# Side-chain replacements in a minibinder against a streptococcal peptidase C39-like protein

The target is a peptidase C39-like domain-containing protein from Streptococcus, possibly just one domain of it: MDATGCVPTTLAMVISGITGTEVLPTTVADYLYIHTNEFNKDGFGTSSRGIVRAAQHWDLTTETLFTASAVKEVLSQGHHVLGAVGTSIFAHYPVTHELVLKGYDNGKTYVRDPYNAANNGWYLVDYLFGVKSVDPTDNTEGSPFIAIKG

The starting design is an 80-residue minibinder: GLSMLEQVKATLKGVKMSKKQRKAANSMYKAFENGEAEKTDKEMAESLIKAGKKGSLDDIQQTLDNMIVRFKWLEDDKNQ

This is the structural model for those sequences.
């Protein structure tokens, strides 16, 4: 039930990719810890609200995604999506896991798993949305799927 | 034009909702009526309205399911 290390890592990956400047996971975690209340609330996870605030700190806009169709749309437009998943090939209850989604081809997206590169590859968006996290921390923005836009 | 809340209610008219989905919808209605709707509540409302315009029951249902988790969390947070 704790994705604490996944969110700073995945968000740093996306911020670095968009800005072209190396942003370290520790820098993201320090921002969340020092400047928000989202990093340590009820444990040591990072909320989806924290993702939005951290992205704003780096002048990136976000969109919270409430349907698989919305996820497909933003991916087809070339944006990154951070997605928290629960019980799946990526994680087992009660643990949830943060993934980076980029690219779109015929219903599939390329997934990068920051802790297990053997899982990297193309997956159906419908599958990923179907195994989305229902953990309250991952859903403080109403969905565990957040687009990060430059 | 109709307000965002009026458009949500129109979108959900006739939609079959579970007990949990109906509770979440009512919580959203109250948040808008009380001026307490946050950015995410407005984005969920926009998702519902867009789904209704598309005629996508699946998108409506997916948004309602996300609302269940959102408003359960907000209820629990208020009571701490």

The binder meets the target mainly through its third and fourth helices. They lie against the target's loop residues Phe66 and Thr67 and its helical residues Ala68, Ser69, Glu73 and Phe129. The site continues across the target stretch from Val134 to Ser143, with Arg49 nearby.

All structures and binding effects here are computed rather than measured, and may be mistaken. Each mutant is built on, and compared with, the best design so far, called the incumbent.

## D59H

The binder's Asp59, in helix 4, rests against target Thr67 and hydrogen-bonds to target Ser69. The D59H mutant should bind the target far less avidly than the starting design.

No reliable bound arrangement emerges for it. A small carboxylate is a good partner for a serine hydroxyl, and a bulkier ring plausibly cannot take its place. The starting design stays.

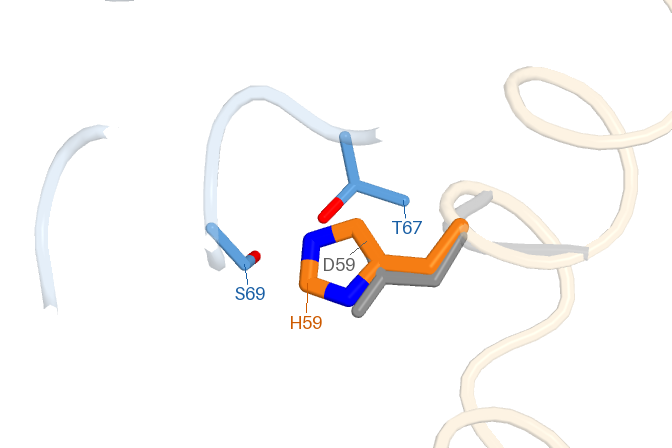
D59H laid onto the earlier design's pose beside target Thr67 and Ser69, with the old side chain gray, the new one orange and target residues blue. In every panel, a dashed line is a polar contact in that particular model; a bond that most other predictions lack is treated as absent in the text.

## N66L and D77Q

Both replacements fall in helix 4, where Asn66 touches target Phe66 and hydrogen-bonds to the backbone of target Gly142, while Asp77 has no lasting contact. The pair likely makes the design a looser binder than the incumbent.

The mutant's placement is uncertain. Leucine cannot make asparagine's side-chain hydrogen bonds, which may matter, but either replacement could be responsible. Neither is kept.

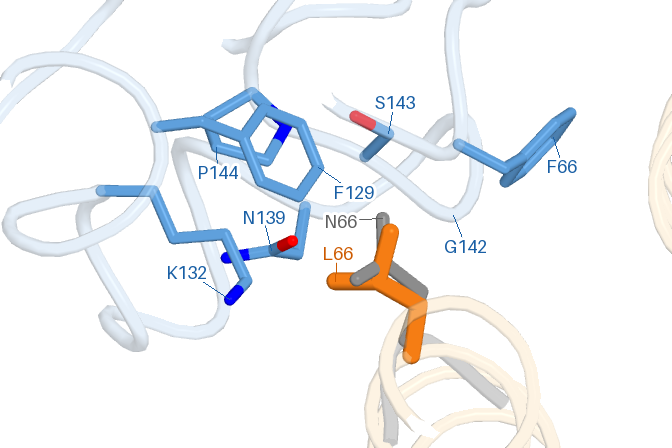
N66L among target Phe66, Phe129, Gly142 and Ser143.

## K39V

Lys39, in the binder's helix 3, makes no steady contact with the target. The K39V variant's predicted affinity decreases.

The complex cannot be modelled with confidence, and contacts do not explain the loss. Valine's weak preference for helices is one possible cause. Lys39 stays.

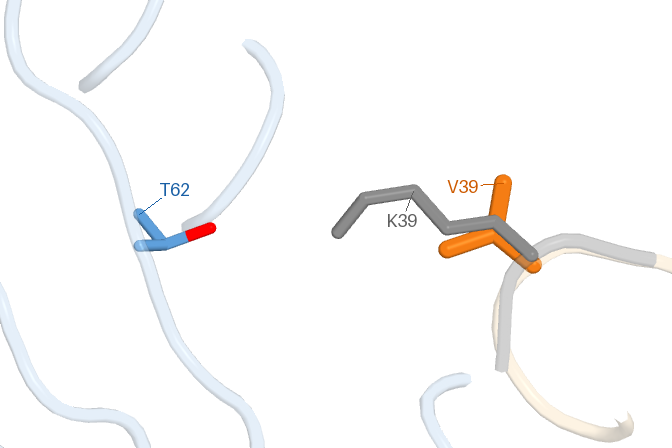
K39V superimposed on the earlier design's pose, near target Thr62.

## W73M

Trp73 in helix 4 lays its large ring against target Arg49, Pro136 and Thr140. For binding to the target, W73M is predicted to be beneficial.

Met73 touches only Thr140, and the binder's Arg70 stops packing against target Gly142, so the contacts offer no obvious reason for a gain. Perhaps a slim, flexible side chain settles here more easily than a rigid indole. This mutant becomes the incumbent.

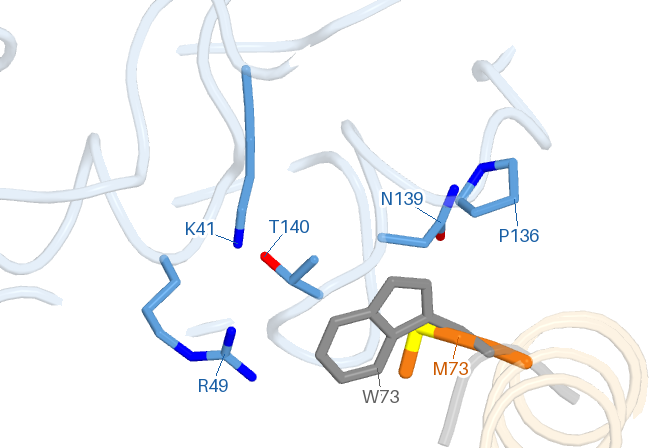
W73M with target Arg49, Pro136 and Thr140.

## E38D

The binder's loop residue Glu38 forms a salt bridge with target Arg49 in the starting design, but has no steady partner in the incumbent. Here's the takeaway for E38D: predicted binding deteriorates.

Asp38 keeps the charge on a shorter side chain and has no steady partner either, leaving the result unexplained by contacts. Glu38 remains.

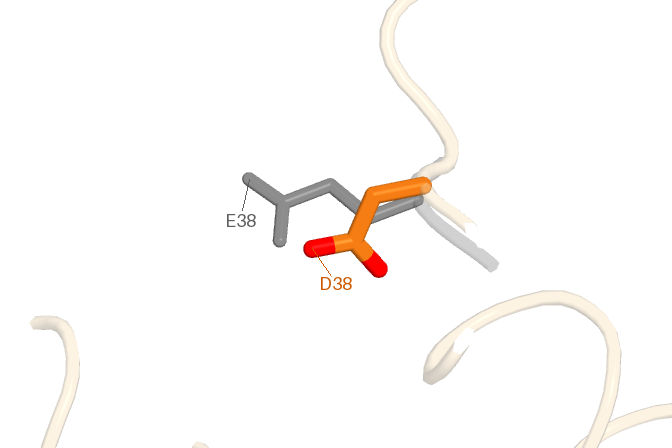
E38D, with no target residue close enough to draw.

## E43F

Glu43 in helix 3 leans on target Phe66. The E43F mutant should bind the target less avidly than the incumbent.

Phe43 touches the same ring and finds no new partner. Pairing aromatics can look attractive, but this position may be exposed enough to prefer a flexible chain with a polar tip. The replacement is dropped.

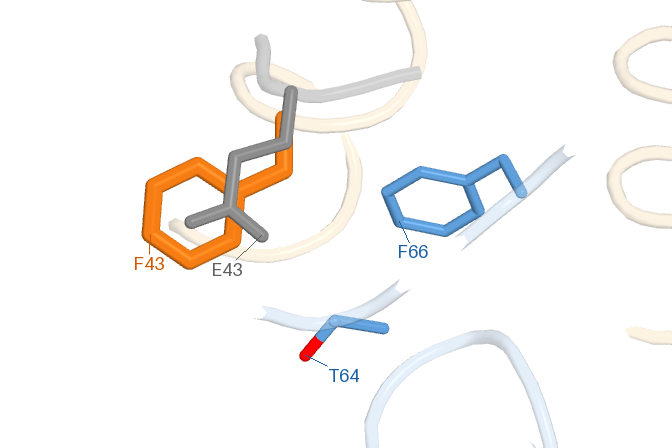
E43F beside target Thr64 and Phe66.

## Q62Y

Gln62 in helix 4 fits against target Thr67 and Phe129 and hydrogen-bonds to the backbone of target Ala68. Q62Y likely makes the design a much looser binder than the incumbent.

The mutant has no dependable docked position. A backbone partner has little freedom to move, so the likely trouble is that tyrosine's ring crowds the spot and cannot reproduce the bond. Gln62 stays.

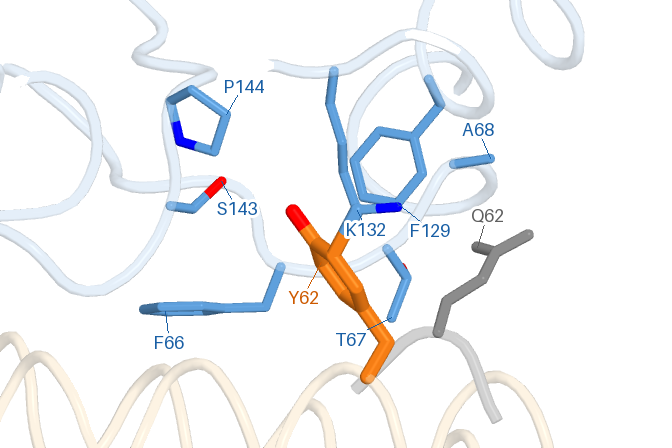
Q62Y among target Phe66, Thr67, Ala68 and Phe129.

## D59H and Q62I

These helix 4 replacements remove both Asp59, which meets target Thr67 and Ser69, and Gln62, which meets target Thr67, Ala68 and Phe129. The double variant's computed affinity falls sharply.

Its binding geometry is unresolved. D59H alone was already very costly in the starting design, so the share owed to Q62I is unknown, although isoleucine has no hydrogen-bonding side chain to offer Ala68. Both are discarded.

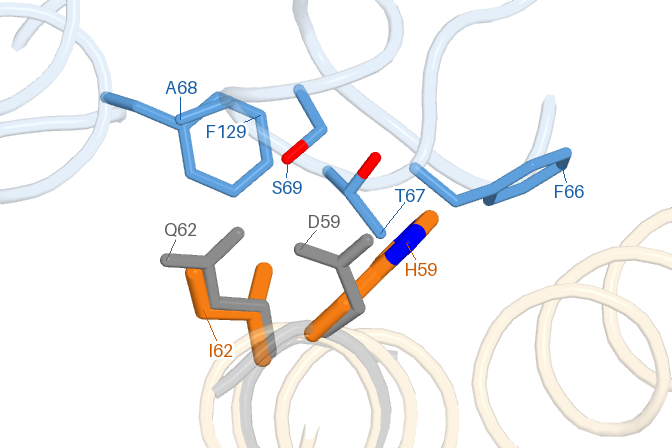
D59H and Q62I laid onto the earlier design's pose, with target Thr67, Ala68, Ser69 and Phe129.

## V69Q

The binder's Val69, in helix 4, nestles against target Val134 and Asn139. For binding to the target, V69Q is predicted to be very harmful.

Gln69 reaches the same residues. Elsewhere, binder Thr40 even gains a hydrogen bond to the backbone of target Glu141, and binder Thr63 gains contact with target Phe66. The loss may instead reflect the cost of stripping water from a polar amide to press it against the target's valine. Val69 is retained.

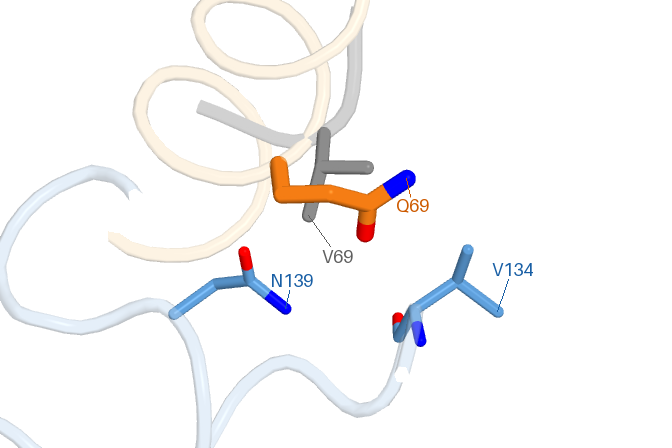
V69Q against target Val134 and Asn139.

## E43R

Back in helix 3, Glu43 touches target Phe66, and in the starting design it also sits near the like-charged target Glu141. Here's the takeaway for E43R: predicted binding improves.

Arg43 keeps the Phe66 contact and adds a salt bridge to Glu141. Reversing the charge probably supplies an attraction that neutral phenylalanine could not. E43R joins W73M in the incumbent.

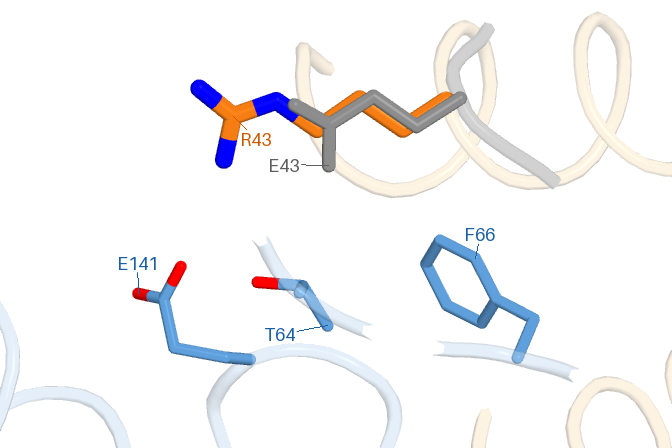
E43R with target Thr64, Phe66 and Glu141.

## D58T

Asp58 lies in helix 4 without engaging the target. The D58T mutant should bind about as well as the incumbent does.

Thr58 also makes no lasting contact, which may be why the lost charge matters little. With nothing gained, Asp58 stays.

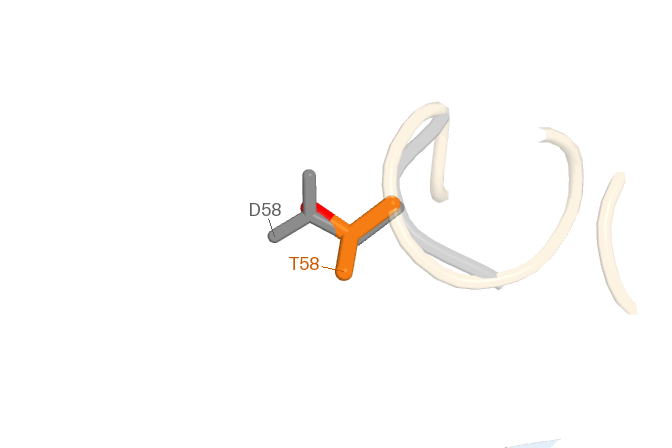
D58T, with no target residue near enough to show.

## I68A and R70Y

Neither Ile68 nor Arg70, both in helix 4, holds a steady target contact in the incumbent. In the starting design, Arg70 met target Thr140 and Gly142 and lay near the like-charged target Arg49. Together, I68A and R70Y likely make the design a tighter binder.

Tyr70 settles against Gly142, while Ala68 has no steady partner. Glycine leaves its backbone open to a flat ring, which suggests a reason for the gain, but neither replacement is tested alone. Both enter the incumbent.

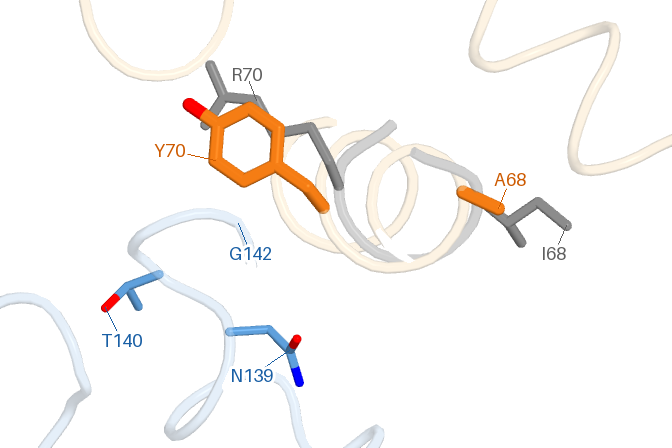
R70Y and I68A, with target Asn139, Thr140 and Gly142.

## D59Y

Asp59 in helix 4 still contacts target Thr67 and hydrogen-bonds to target Ser69. The D59Y variant's predicted affinity drops steeply.

As with histidine, no trustworthy complex emerges. Both results suggest that this spot suits a short, charged hydrogen-bond acceptor better than a ring, though they cannot separate size from charge. Asp59 remains.

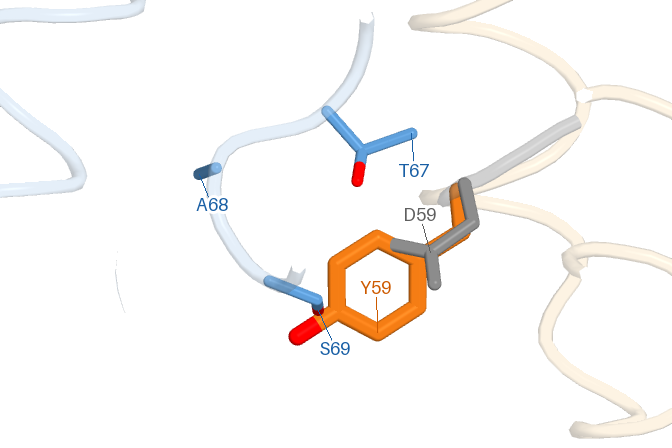
D59Y superimposed on the earlier design's pose, beside target Thr67, Ala68 and Ser69.

## Q62R and V69A

In helix 4, Gln62 engages target Thr67, Ala68 and Phe129, while Val69 covers target Val134 and Asn139. For binding to the target, combining Q62R with V69A is expected to be very harmful.

The mutant cannot be placed reliably. Arginine may be too long to preserve the bond to Ala68, and alanine too small to fill valine's space, but their effects cannot be told apart. The incumbent stands.

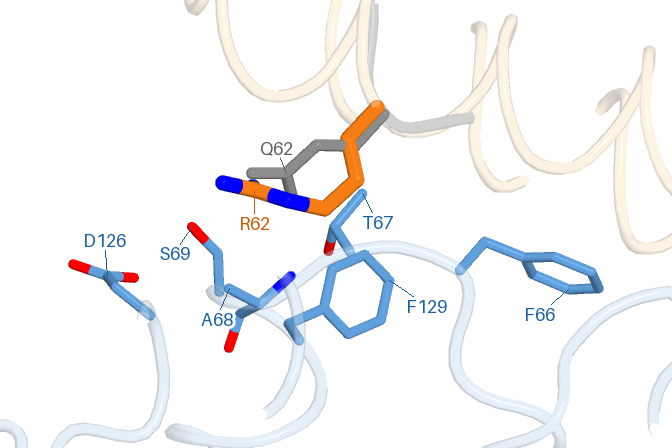
Q62R laid onto the earlier design's pose, with target Thr67, Ala68, Asp126 and Phe129.

## N66H

In the incumbent, the helix 4 residue Asn66 simply rests on target Phe66. Here's the takeaway for N66H: modelled binding deteriorates.

His66 actually reaches further, touching target Phe66, Phe129, Lys132 and Ser143 and hydrogen-bonding to Ser143 and the Phe66 backbone. These contacts do not account for a loss. Fitting in a bulkier side chain may carry a cost, which would also be consistent with the mutant containing N66L. Asn66 stays.

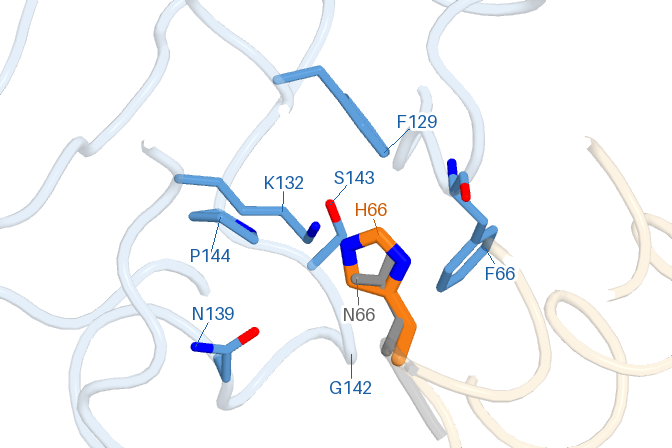
N66H among target Phe66, Phe129, Lys132 and Ser143.

## Q62E and T63V

Gln62 sits against target Thr67 and Phe129 and bonds to the Ala68 backbone, while its helix 4 neighbor Thr63 only grazes target Phe66 and Thr67. The mutant carrying Q62E and T63V should bind about as avidly as the incumbent.

Glu62 preserves glutamine's contacts, hydrogen bond included, and Val63 remains at the fringe. Each new side chain closely matches the old one in shape, which probably explains the tolerance, although opposing effects could be cancelling. Neither is adopted.

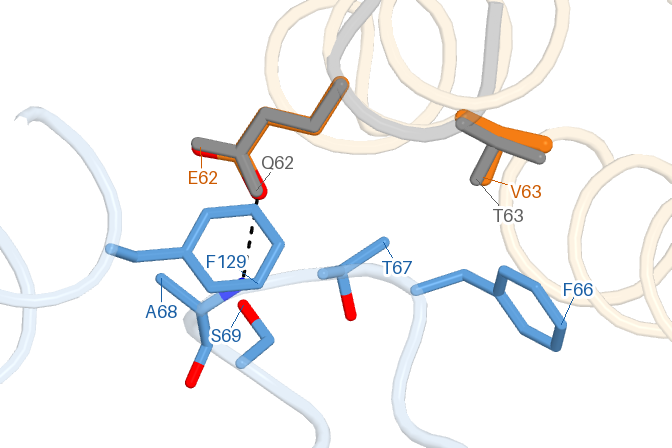
Q62E and T63V with target Phe66, Thr67, Ala68 and Phe129.

## What this target wants from a binder

The best design of the series carries E43R, I68A, R70Y and W73M, and is predicted to bind far better than the start: GLSMLEQVKATLKGVKMSKKQRKAANSMYKAFENGEAEKTDKRMAESLIKAGKKGSLDDIQQTLDNMAVYFKMLEDDKNQ

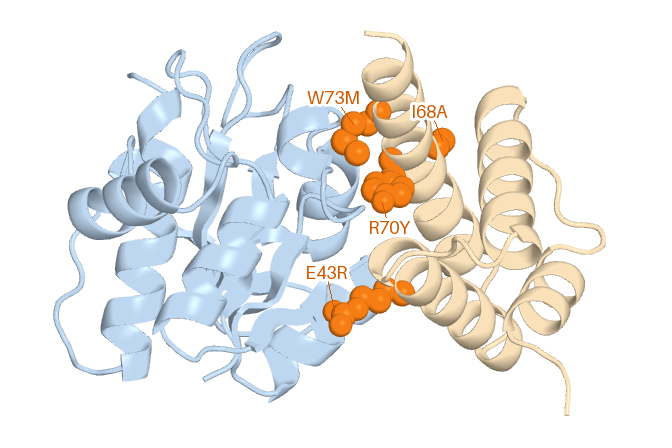
The whole final complex, with the target pale blue, the binder pale orange and the side chains that differ from the start as orange spheres.

Its interface is modelled with confidence. From helix 3, Arg43, Met44 and Ser47 gather on target Phe66, and Lys50 forms a salt bridge with target Glu73. From helix 4, Asp59 and Gln62 hold the target's Thr67 to Ser69 segment, with Gln62 also against Phe129, and Asn66 touches target Phe66. Further along, Val69 meets target Val134 and Asn139, Tyr70 meets target Gly142, and Met73 meets target Pro136 and Thr140.

The predictions most strongly favor keeping a short hydrogen-bond acceptor at binder position 59, a side chain shaped like glutamine or glutamate at 62, and a compact hydrophobic one at 69. They also prefer asparagine at 66, methionine over tryptophan at 73, and tyrosine at 70 together with alanine at 68. At 43 they favor arginine, although its salt bridge to target Glu141 does not persist in the final model.

They disfavor aromatic rings at binder positions 43, 59 and 62, added bulk at 66 and a longer, polar side chain at 69, and they suggest care with Glu38 and Lys39 even when these lack steady contacts. On this surface, predicted binding seems to depend more on side chains of suitable size and polarity than on extra contacts.